User: How can a nanobody grip a site that is mostly loops, where small greasy side chains lie beside a charged carboxylate and exposed backbone? The target is a ferredoxin family protein from Acidithiobacillus.

Target sequence: MPHVITENCIMCRYGSCVDVCPVVCFHEGPNFMTIDPAECVDCGICVNACEANAIFPAAQLPPSLAHYQRLNEALSAVWPLVIEASGPLTDADAWNGAIGKLQHLVGRMNHSGG

Starting nanobody: QVQLQESGGGLVQAGGSLRLSCAASGQTFGINYMGWFRQAPGKEREFVALILWPTGKTYYADSVQGRFTISRDNAETTVYLQMNSLKPEDTAVYYCAAQQLLGEGGRRSTRYWGQGTQVTVSS

Here is the predicted structure of the unmutated complex.
């Protein structure tokens, strides 16, 4: 079972998860980070590294966050794979813990060009 | 483009030791890690250990920490798994895996698997 990045990462994107991951399985968007479920080795090291506490094992994903499992898979298919995170967003600390962040997710691809 | 060949599996009594080997061949440039996964009958494949190829840094699943040691031979692109203090719950097919990163900035990842080698630990 892979790990899943969930809502609190949106607008924060601290990126410490990338630094501690032994494999290259993270994909970076403009204001969110995703885990490619095909590449994740399910080691769990990233959970405690995430300042937003946004990462869960898929088996322990709260029901209110269940849609992030498919969202991680889909966005990992279109967002660039990263070895080094770009760093926290400017207002990350202000957004950490905010509610209803899915509406703020940026960079979801329209399917116009592949 | 990368082929992985495992060897070293077998039958051993609880408390015993085995050493697995996995040699990579073909187009082996860009390998980020080599490592081991295992799958017991009726269970999902699970991570065991990996070694980052450029640096030699190692990582282990909690269930094998302190009992298993992963190592490498850079010249032969070969990874080893020394398994000590084996338990019946270590019984599984052990698969070698490698992650290859290609393309600009390492943005294209492909993971390769060996055919697997059986490890059976009798009580």
């Amino acid at each position: 079972m892979p790990h899943v990045i969930t809502e609190n990462c949106i607008m924060c994107r601290y990126g410490s998860c990338v630094d501690v991951c032994p494999v290259v399985c993270f994909h970076e968007g403009p204001n969110f980070m995703t885990i490619d479920p095909a590449e994740c080795v399910d080691c769990g090291i990233c959970v405690n590294a995430c300042e937003a506490n946004a990462i869960f094992p898929a088996a322990q994903l709260p029901p209110s966050l269940a849609h992030y499992q498919r969202l991680n898979e889909a966005l990992s298919a279109v967002w660039p794979l990263v070895i080094e995170a770009s760093g926290p967003l400017t207002d990350a600390d202000a957004w950490n813990g905010a509610i209803g962040k899915l509406q703020h997710l940026v960079g979801r691809m329209n399917h116009s060009g592949g | 483009q990368v082929q992985l060949q495992e060897s070293g599996g077998g039958l051993v009594q609880a408390g015993g030791s085995l050493r697995l080997s996995c040699a990579a061949s073909g187009q082996t440039f860009g390998i980020n890690y080599m490592g081991w996964f295992r799958q017991a009958p009726g269970k999902e494949r699970e991570f065991v250990a990996l070694i980052l190829w450029p640096t030699g840094k190692t990582y282990y699943a909690d269930s094998v920490q302190g009992r298993f040691t992963i190592s490498r031979d850079n010249a032969e692109t070969t990874v080893y798994l020394q398994m000590n203090s084996l338990k019946p719950e270590d019984t599984a097919v052990y698969y070698c895996a490698a992650q290859q990163l290609l393309g600009e900035g390492g943005r294209r990842s492909t993971r390769y698997w060996g055919q697997g080698t059986q490890v059976t630990v009798s009580s």

Reply: It has to cover nonpolar surface while giving polar groups partners to replace water. All structures and outcomes here come from calculation, not experiment. Numbering runs sequentially along each chain, with no antibody scheme.

Initially, the nanobody's Tyr33 rests on target Val23, Tyr59 on Pro22 and Ile45, and Leu101 on Val24, while framework Phe37 and Phe47 meet target Val41. In CDR3, Gln99 hydrogen-bonds to the target's Val24 backbone, and Ser109 and Arg111 engage its Glu39. Each round is compared with the baseline, the best design so far.

User: What happens if the nanobody's Asn32 goes to Thr and Gly106 to Ala?

Reply: Predicted affinity falls. Asn32 in CDR1 only brushes target Pro22, Val23 and Val24, and Gly106 in CDR3 grazes target Leu81. The variant has no reliable pose, and such faint contacts do not explain the loss.

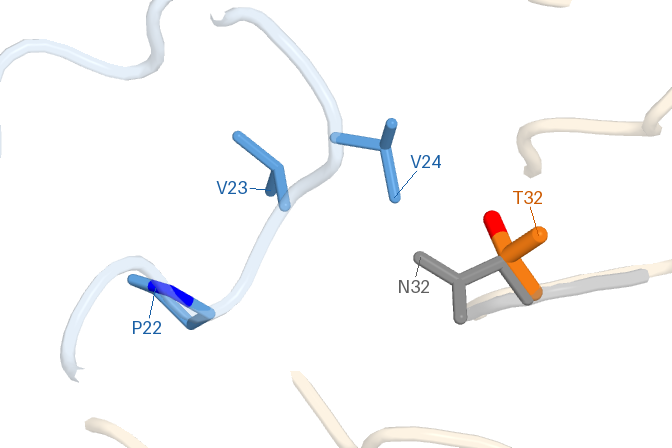
Asn32 to Thr, overlaid on the baseline pose near target Pro22, Val23 and Val24, with the old side chain gray, the new one orange and target residues blue. Only one of the repeated predictions is pictured each time, with dashes for its possible hydrogen bonds; the description keeps to bonds found in a majority of the models.

User: And Asn32 to His with Tyr33 to Asn?

Reply: This pair is predicted to bind better and becomes the baseline. His32 lies against target Val24, while Asn33 gives up most of the tyrosine's contact with Val23. Gln99 now also packs against target Val24, and Arg111 trades a hydrogen bond to the target's Ala38 backbone for a salt bridge with Glu39. CDR3 may be seated better, though neither substitution can take sole credit.

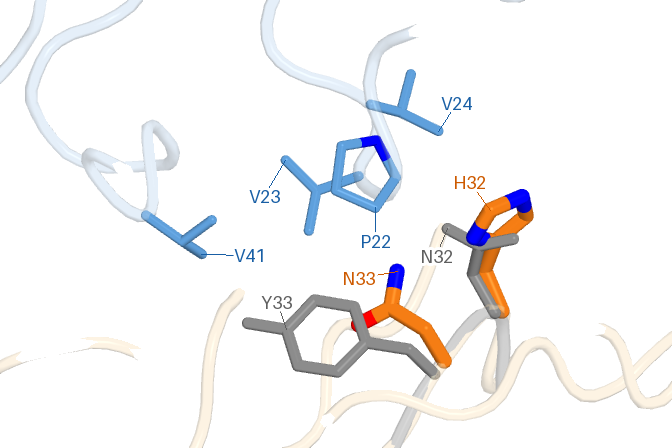
Asn32 to His and Tyr33 to Asn, with target Pro22, Val23, Val24 and Val41.

User: What about Tyr59 to Ile and Gln99 to Met?

Reply: Predicted affinity falls sharply, with no dependable pose. In the baseline, Tyr59 in CDR2 covers target Pro22, and Gln99 hydrogen-bonds to both target Glu39 and the Val24 backbone. Methionine cannot replace that amide, though losing the aromatic ring may also matter.

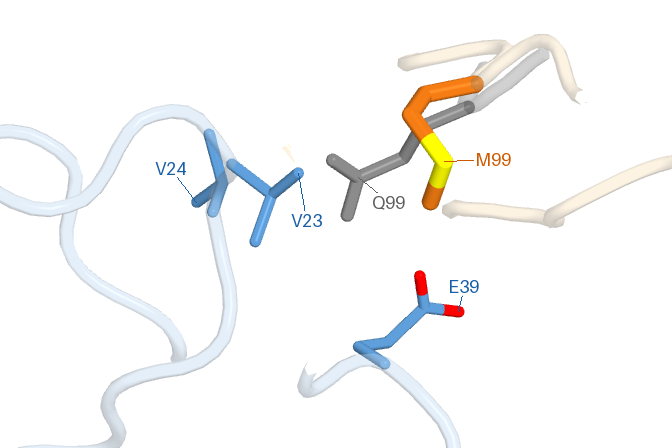
Gln99 to Met, overlaid on the baseline pose beside target Val23, Val24 and Glu39.

User: Suppose Gln99 goes to Ile and Arg107 to Tyr.

Reply: The variant is predicted to bind far worse and cannot be placed with confidence. Arg107 in CDR3 only skims target Pro80 and Leu81, whereas isoleucine again removes Gln99's hydrogen bonds. That suggests the amide matters, but the tyrosine could share the blame.

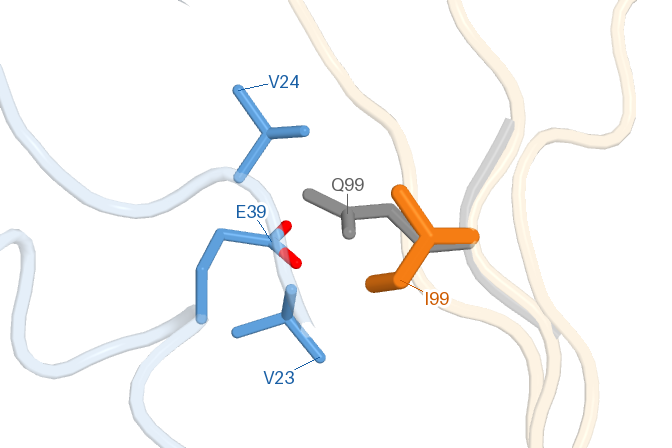
Gln99 to Ile, overlaid on the baseline pose beside target Val23, Val24 and Glu39.

User: How does Ser109 to Asn fare alone?

Reply: It brings a large fall in predicted affinity. In this baseline, Ser109 makes only glancing contact with target Glu39 and Leu81. The variant's pose is uncertain, and the contacts offer no clear cause.

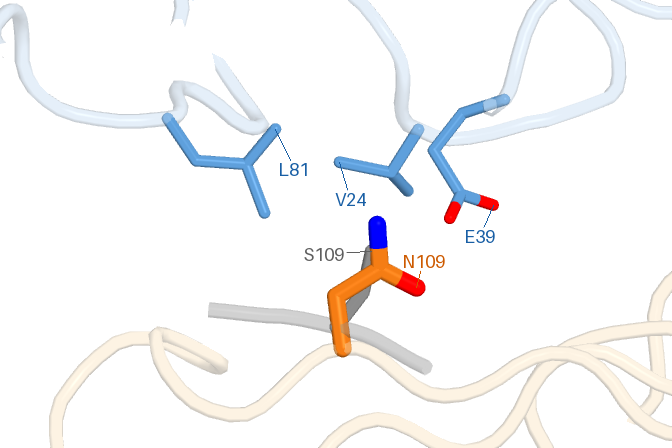
Ser109 to Asn, with target Val24, Glu39 and Leu81.

User: And Leu101 to Gly?

Reply: Predicted affinity falls steeply, and no trustworthy pose emerges. Leu101 in CDR3 rests on target Val24. Glycine removes that nonpolar cover and makes the backbone more flexible, either of which could account for the loss.

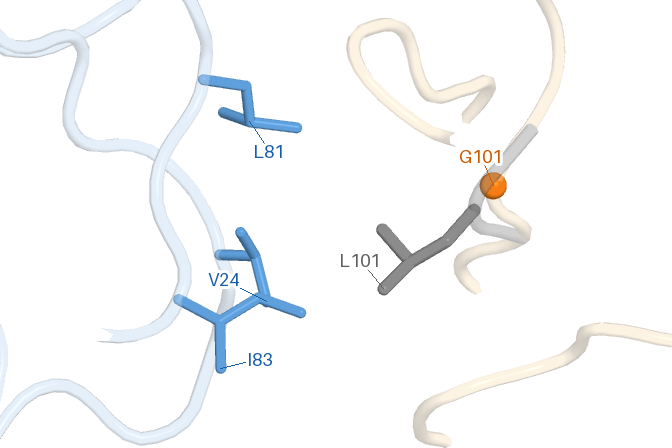
Leu101 to Gly, overlaid on the baseline pose near target Val24, Leu81 and Ile83.

User: What does Tyr59 to Asn do with Arg111 to His?

Reply: Together they are predicted to bind much worse, leaving the pose unresolved. Asparagine lacks the ring that covers target Pro22. Histidine, shorter than arginine and mostly neutral, is unlikely to keep the salt bridge to target Glu39. Their effects cannot be separated.

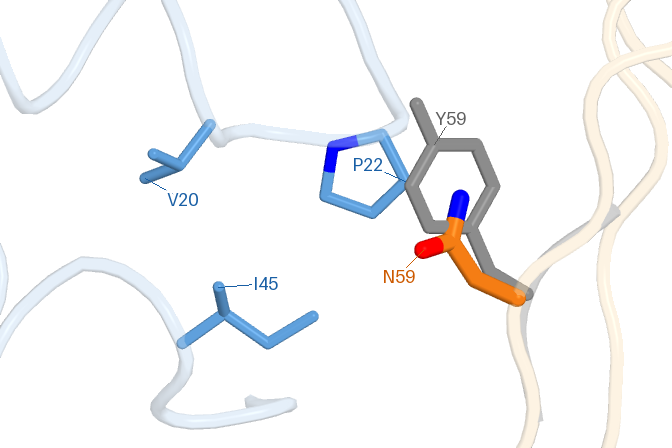
Tyr59 to Asn, overlaid on the baseline pose near target Val20, Pro22 and Ile45.

User: What about His32 to Gly and Asn33 to Ser?

Reply: Predicted affinity falls a long way, without a credible pose. Glycine removes the ring lying on target Val24. Asn33 hardly reaches target Pro22 and Val23, but it could help shape CDR1, so either substitution may contribute.

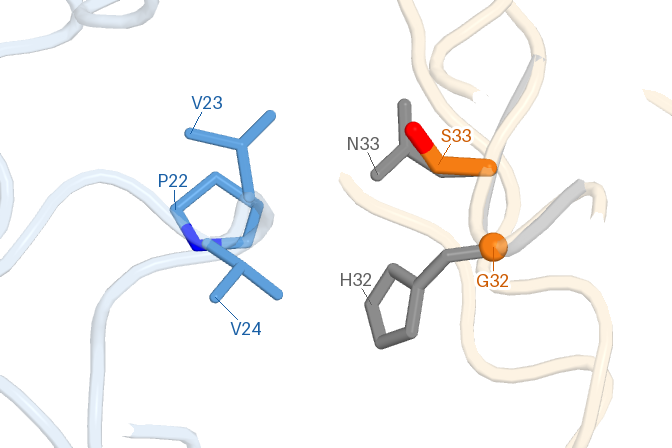
His32 to Gly and Asn33 to Ser, overlaid on the baseline pose beside target Pro22, Val23 and Val24.

User: And His32 to Trp with Tyr59 to Met?

Reply: This variant is predicted to bind far worse, and its placement is unreliable. Tryptophan may be too bulky for histidine's place on target Val24, and flexible methionine may cover target Pro22 less well than a flat ring.

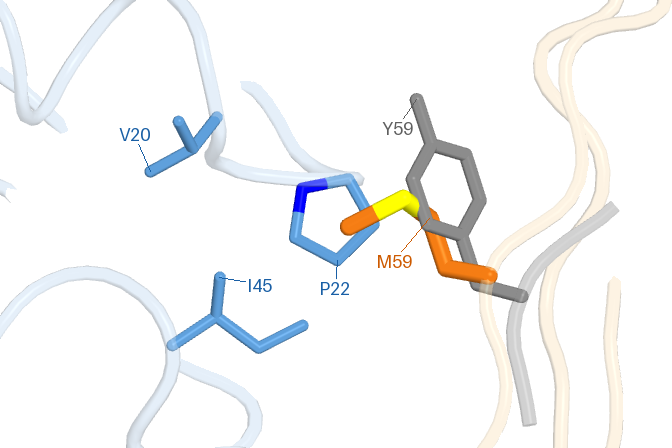
Tyr59 to Met, with target Val20, Pro22 and Ile45.

User: How about Asn33 to Ser and Tyr59 to Phe?

Reply: Predicted affinity falls heavily, again with no firm pose. Phenylalanine keeps the ring that meets target Pro22, and Asn33's contacts are marginal, so the interface offers little explanation. Ser33 has now appeared in two large losses, though never alone.

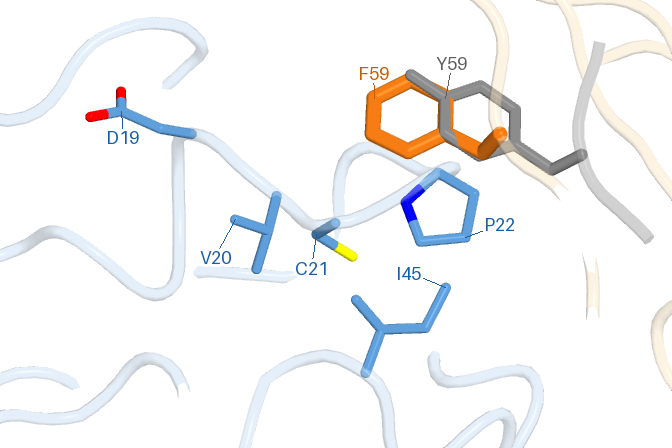
Tyr59 to Phe, with target Asp19, Val20, Cys21, Pro22 and Ile45.

User: What if Tyr59 to Phe is paired with Arg107 to Ile?

Reply: Predicted affinity is essentially unchanged, so the baseline stays. Phe59 still covers target Pro22, suggesting the hydroxyl is dispensable here and casting more suspicion on Ser33. Ile107 settles against target Leu81 and Ile83, but the nanobody's Glu44 comes near the like-charged target Asp42. Gains and losses may cancel.

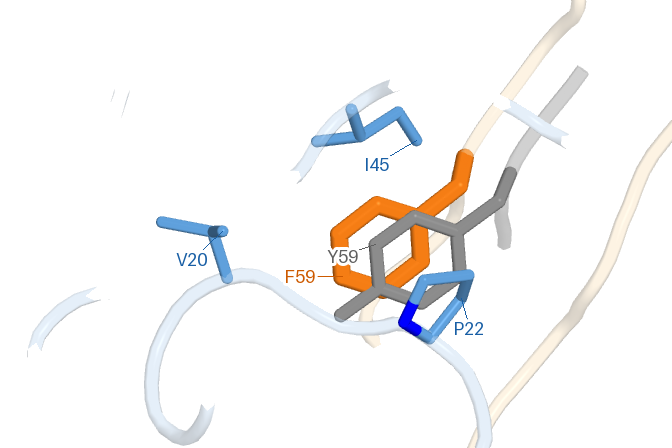
Tyr59 to Phe, with target Val20, Pro22 and Ile45.

User: And Arg107 to Leu by itself?

Reply: Predicted affinity rises, making this the baseline. Where arginine only skims target Pro80 and Leu81, leucine nestles against Leu81, Val82 and Ile83. An aliphatic side chain probably suits this greasy loop better than a charged one.

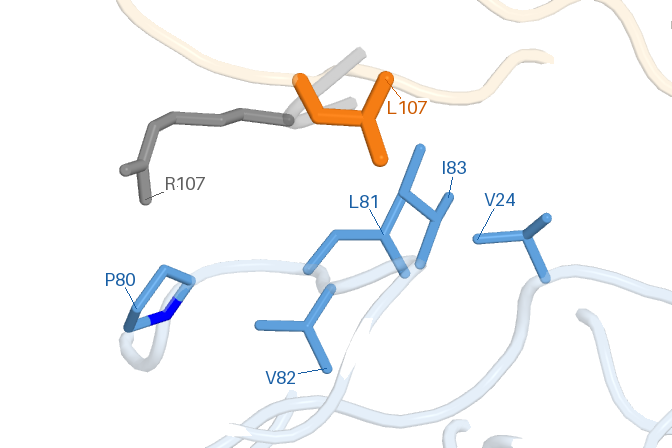
Arg107 to Leu, with target Val24, Pro80, Leu81, Val82 and Ile83.

User: What comes of His32 to Phe with Ser109 to Asn?

Reply: The pair is predicted to bind much worse, with no convincing pose. Phenylalanine replaces the polar ring on target Val24, and asparagine replaces a serine that now hydrogen-bonds to target Glu39. Asn109 alone was already costly, so this says little about Phe32.

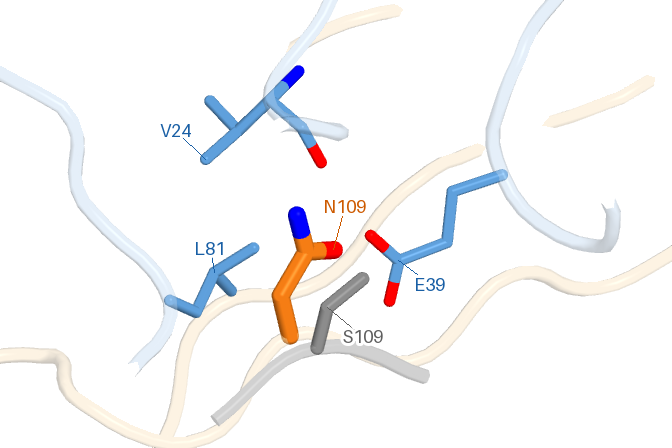
Ser109 to Asn, overlaid on the baseline pose near target Val24, Glu39 and Leu81.

User: And Leu52 to Ile with Ser109 to Met?

Reply: This design is predicted to bind better and takes over as the baseline. Ile52 in CDR2 packs against target Pro22, which leucine only grazes. Met109 gives up the hydrogen bond to target Glu39 but lies along both Glu39 and Val24. Its long nonpolar chain may supply packing that asparagine cannot, though Ile52 could also account for the gain.

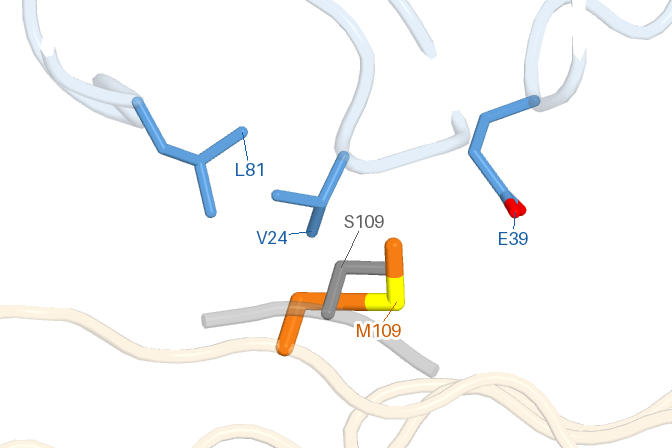
Ser109 to Met, with target Val24, Glu39 and Leu81.

User: What about Leu50 to Tyr and Leu107 to Tyr?

Reply: Predicted affinity falls sharply. Tyr50 in CDR2 extends its contact from target Pro22 to Val23, and Phe47 picks up target Cys43. However, Tyr107 keeps only Ile83 of the leucine's target partners, losing Leu81 and Val82, and Met109 leaves target Val24. The larger rings may disturb CDR3's fit, so the baseline stands.

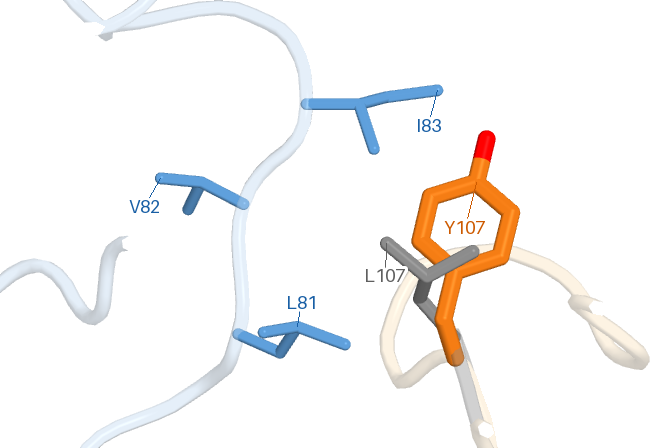
Leu107 to Tyr, with target Leu81, Val82 and Ile83.

User: How do Leu101 to Val and Gly106 to Arg fare?

Reply: Predicted affinity rises, and both are kept. Valine preserves the contact with target Val24 that glycine could not supply. Arg106 hydrogen-bonds to the backbone of target Val78, in a helix, whereas Gly106 has no stable partner in the baseline. That bond plausibly helps, but neither substitution is isolated.

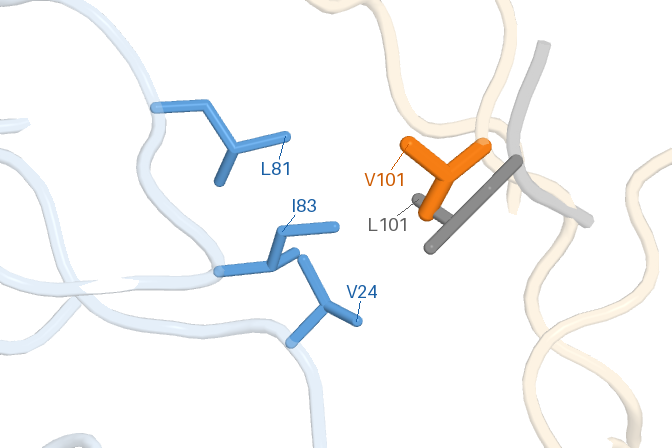
Leu101 to Val, with target Val24, Leu81 and Ile83.

User: Which design is best overall?

Reply: That one, which has a confidently modelled interface and is predicted to bind far better than the starting nanobody. It carries His32, Asn33, Ile52, Val101, Arg106, Leu107 and Met109.

Final nanobody: QVQLQESGGGLVQAGGSLRLSCAASGQTFGIHNMGWFRQAPGKEREFVALIIWPTGKTYYADSVQGRFTISRDNAETTVYLQMNSLKPEDTAVYYCAAQQVLGEGRLRMTRYWGQGTQVTVSS

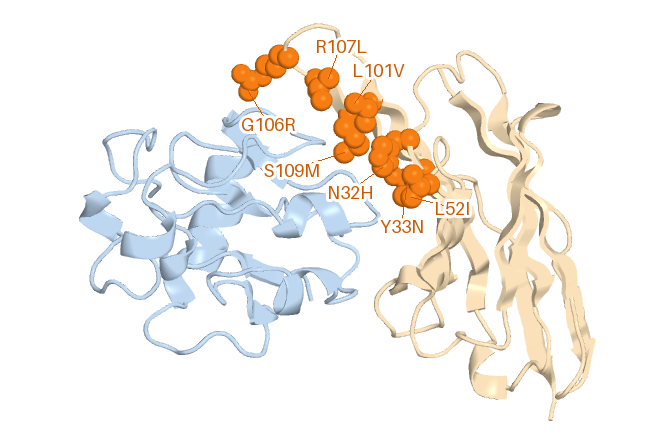
The final complex, with the target pale blue, the nanobody pale orange and side chains that differ from the start as orange spheres.

User: So what does this target want from a binder?

Reply: The predictions favor close nonpolar packing supported by well-placed polar contacts. Target Val24 is the hub, surrounded by the nanobody's His32, Gln99, Val101 and Met109. Target Pro22 takes aliphatic Leu50 and Ile52 plus an aromatic ring at 59, where tyrosine also reaches target Ile45. Phe37 and Phe47 cover target Val41, and leucine at 107 suits target Leu81 and Ile83.

For polar contacts, the predictions favor Gln99's amide bridging the target's Val24 backbone and Glu39, Arg111's positive charge on that same Glu39, and Arg106 reaching the target's Val78 backbone.

The clearest things to avoid in the nanobody are glycine at 101 and asparagine at 109, each predicted to bind far worse on its own. Evidence from paired substitutions also argues, less firmly, against nonpolar residues at 99, losing the ring at 59 or the charge at 111, replacing His32, serine at 33, and tyrosine at 50 or 107.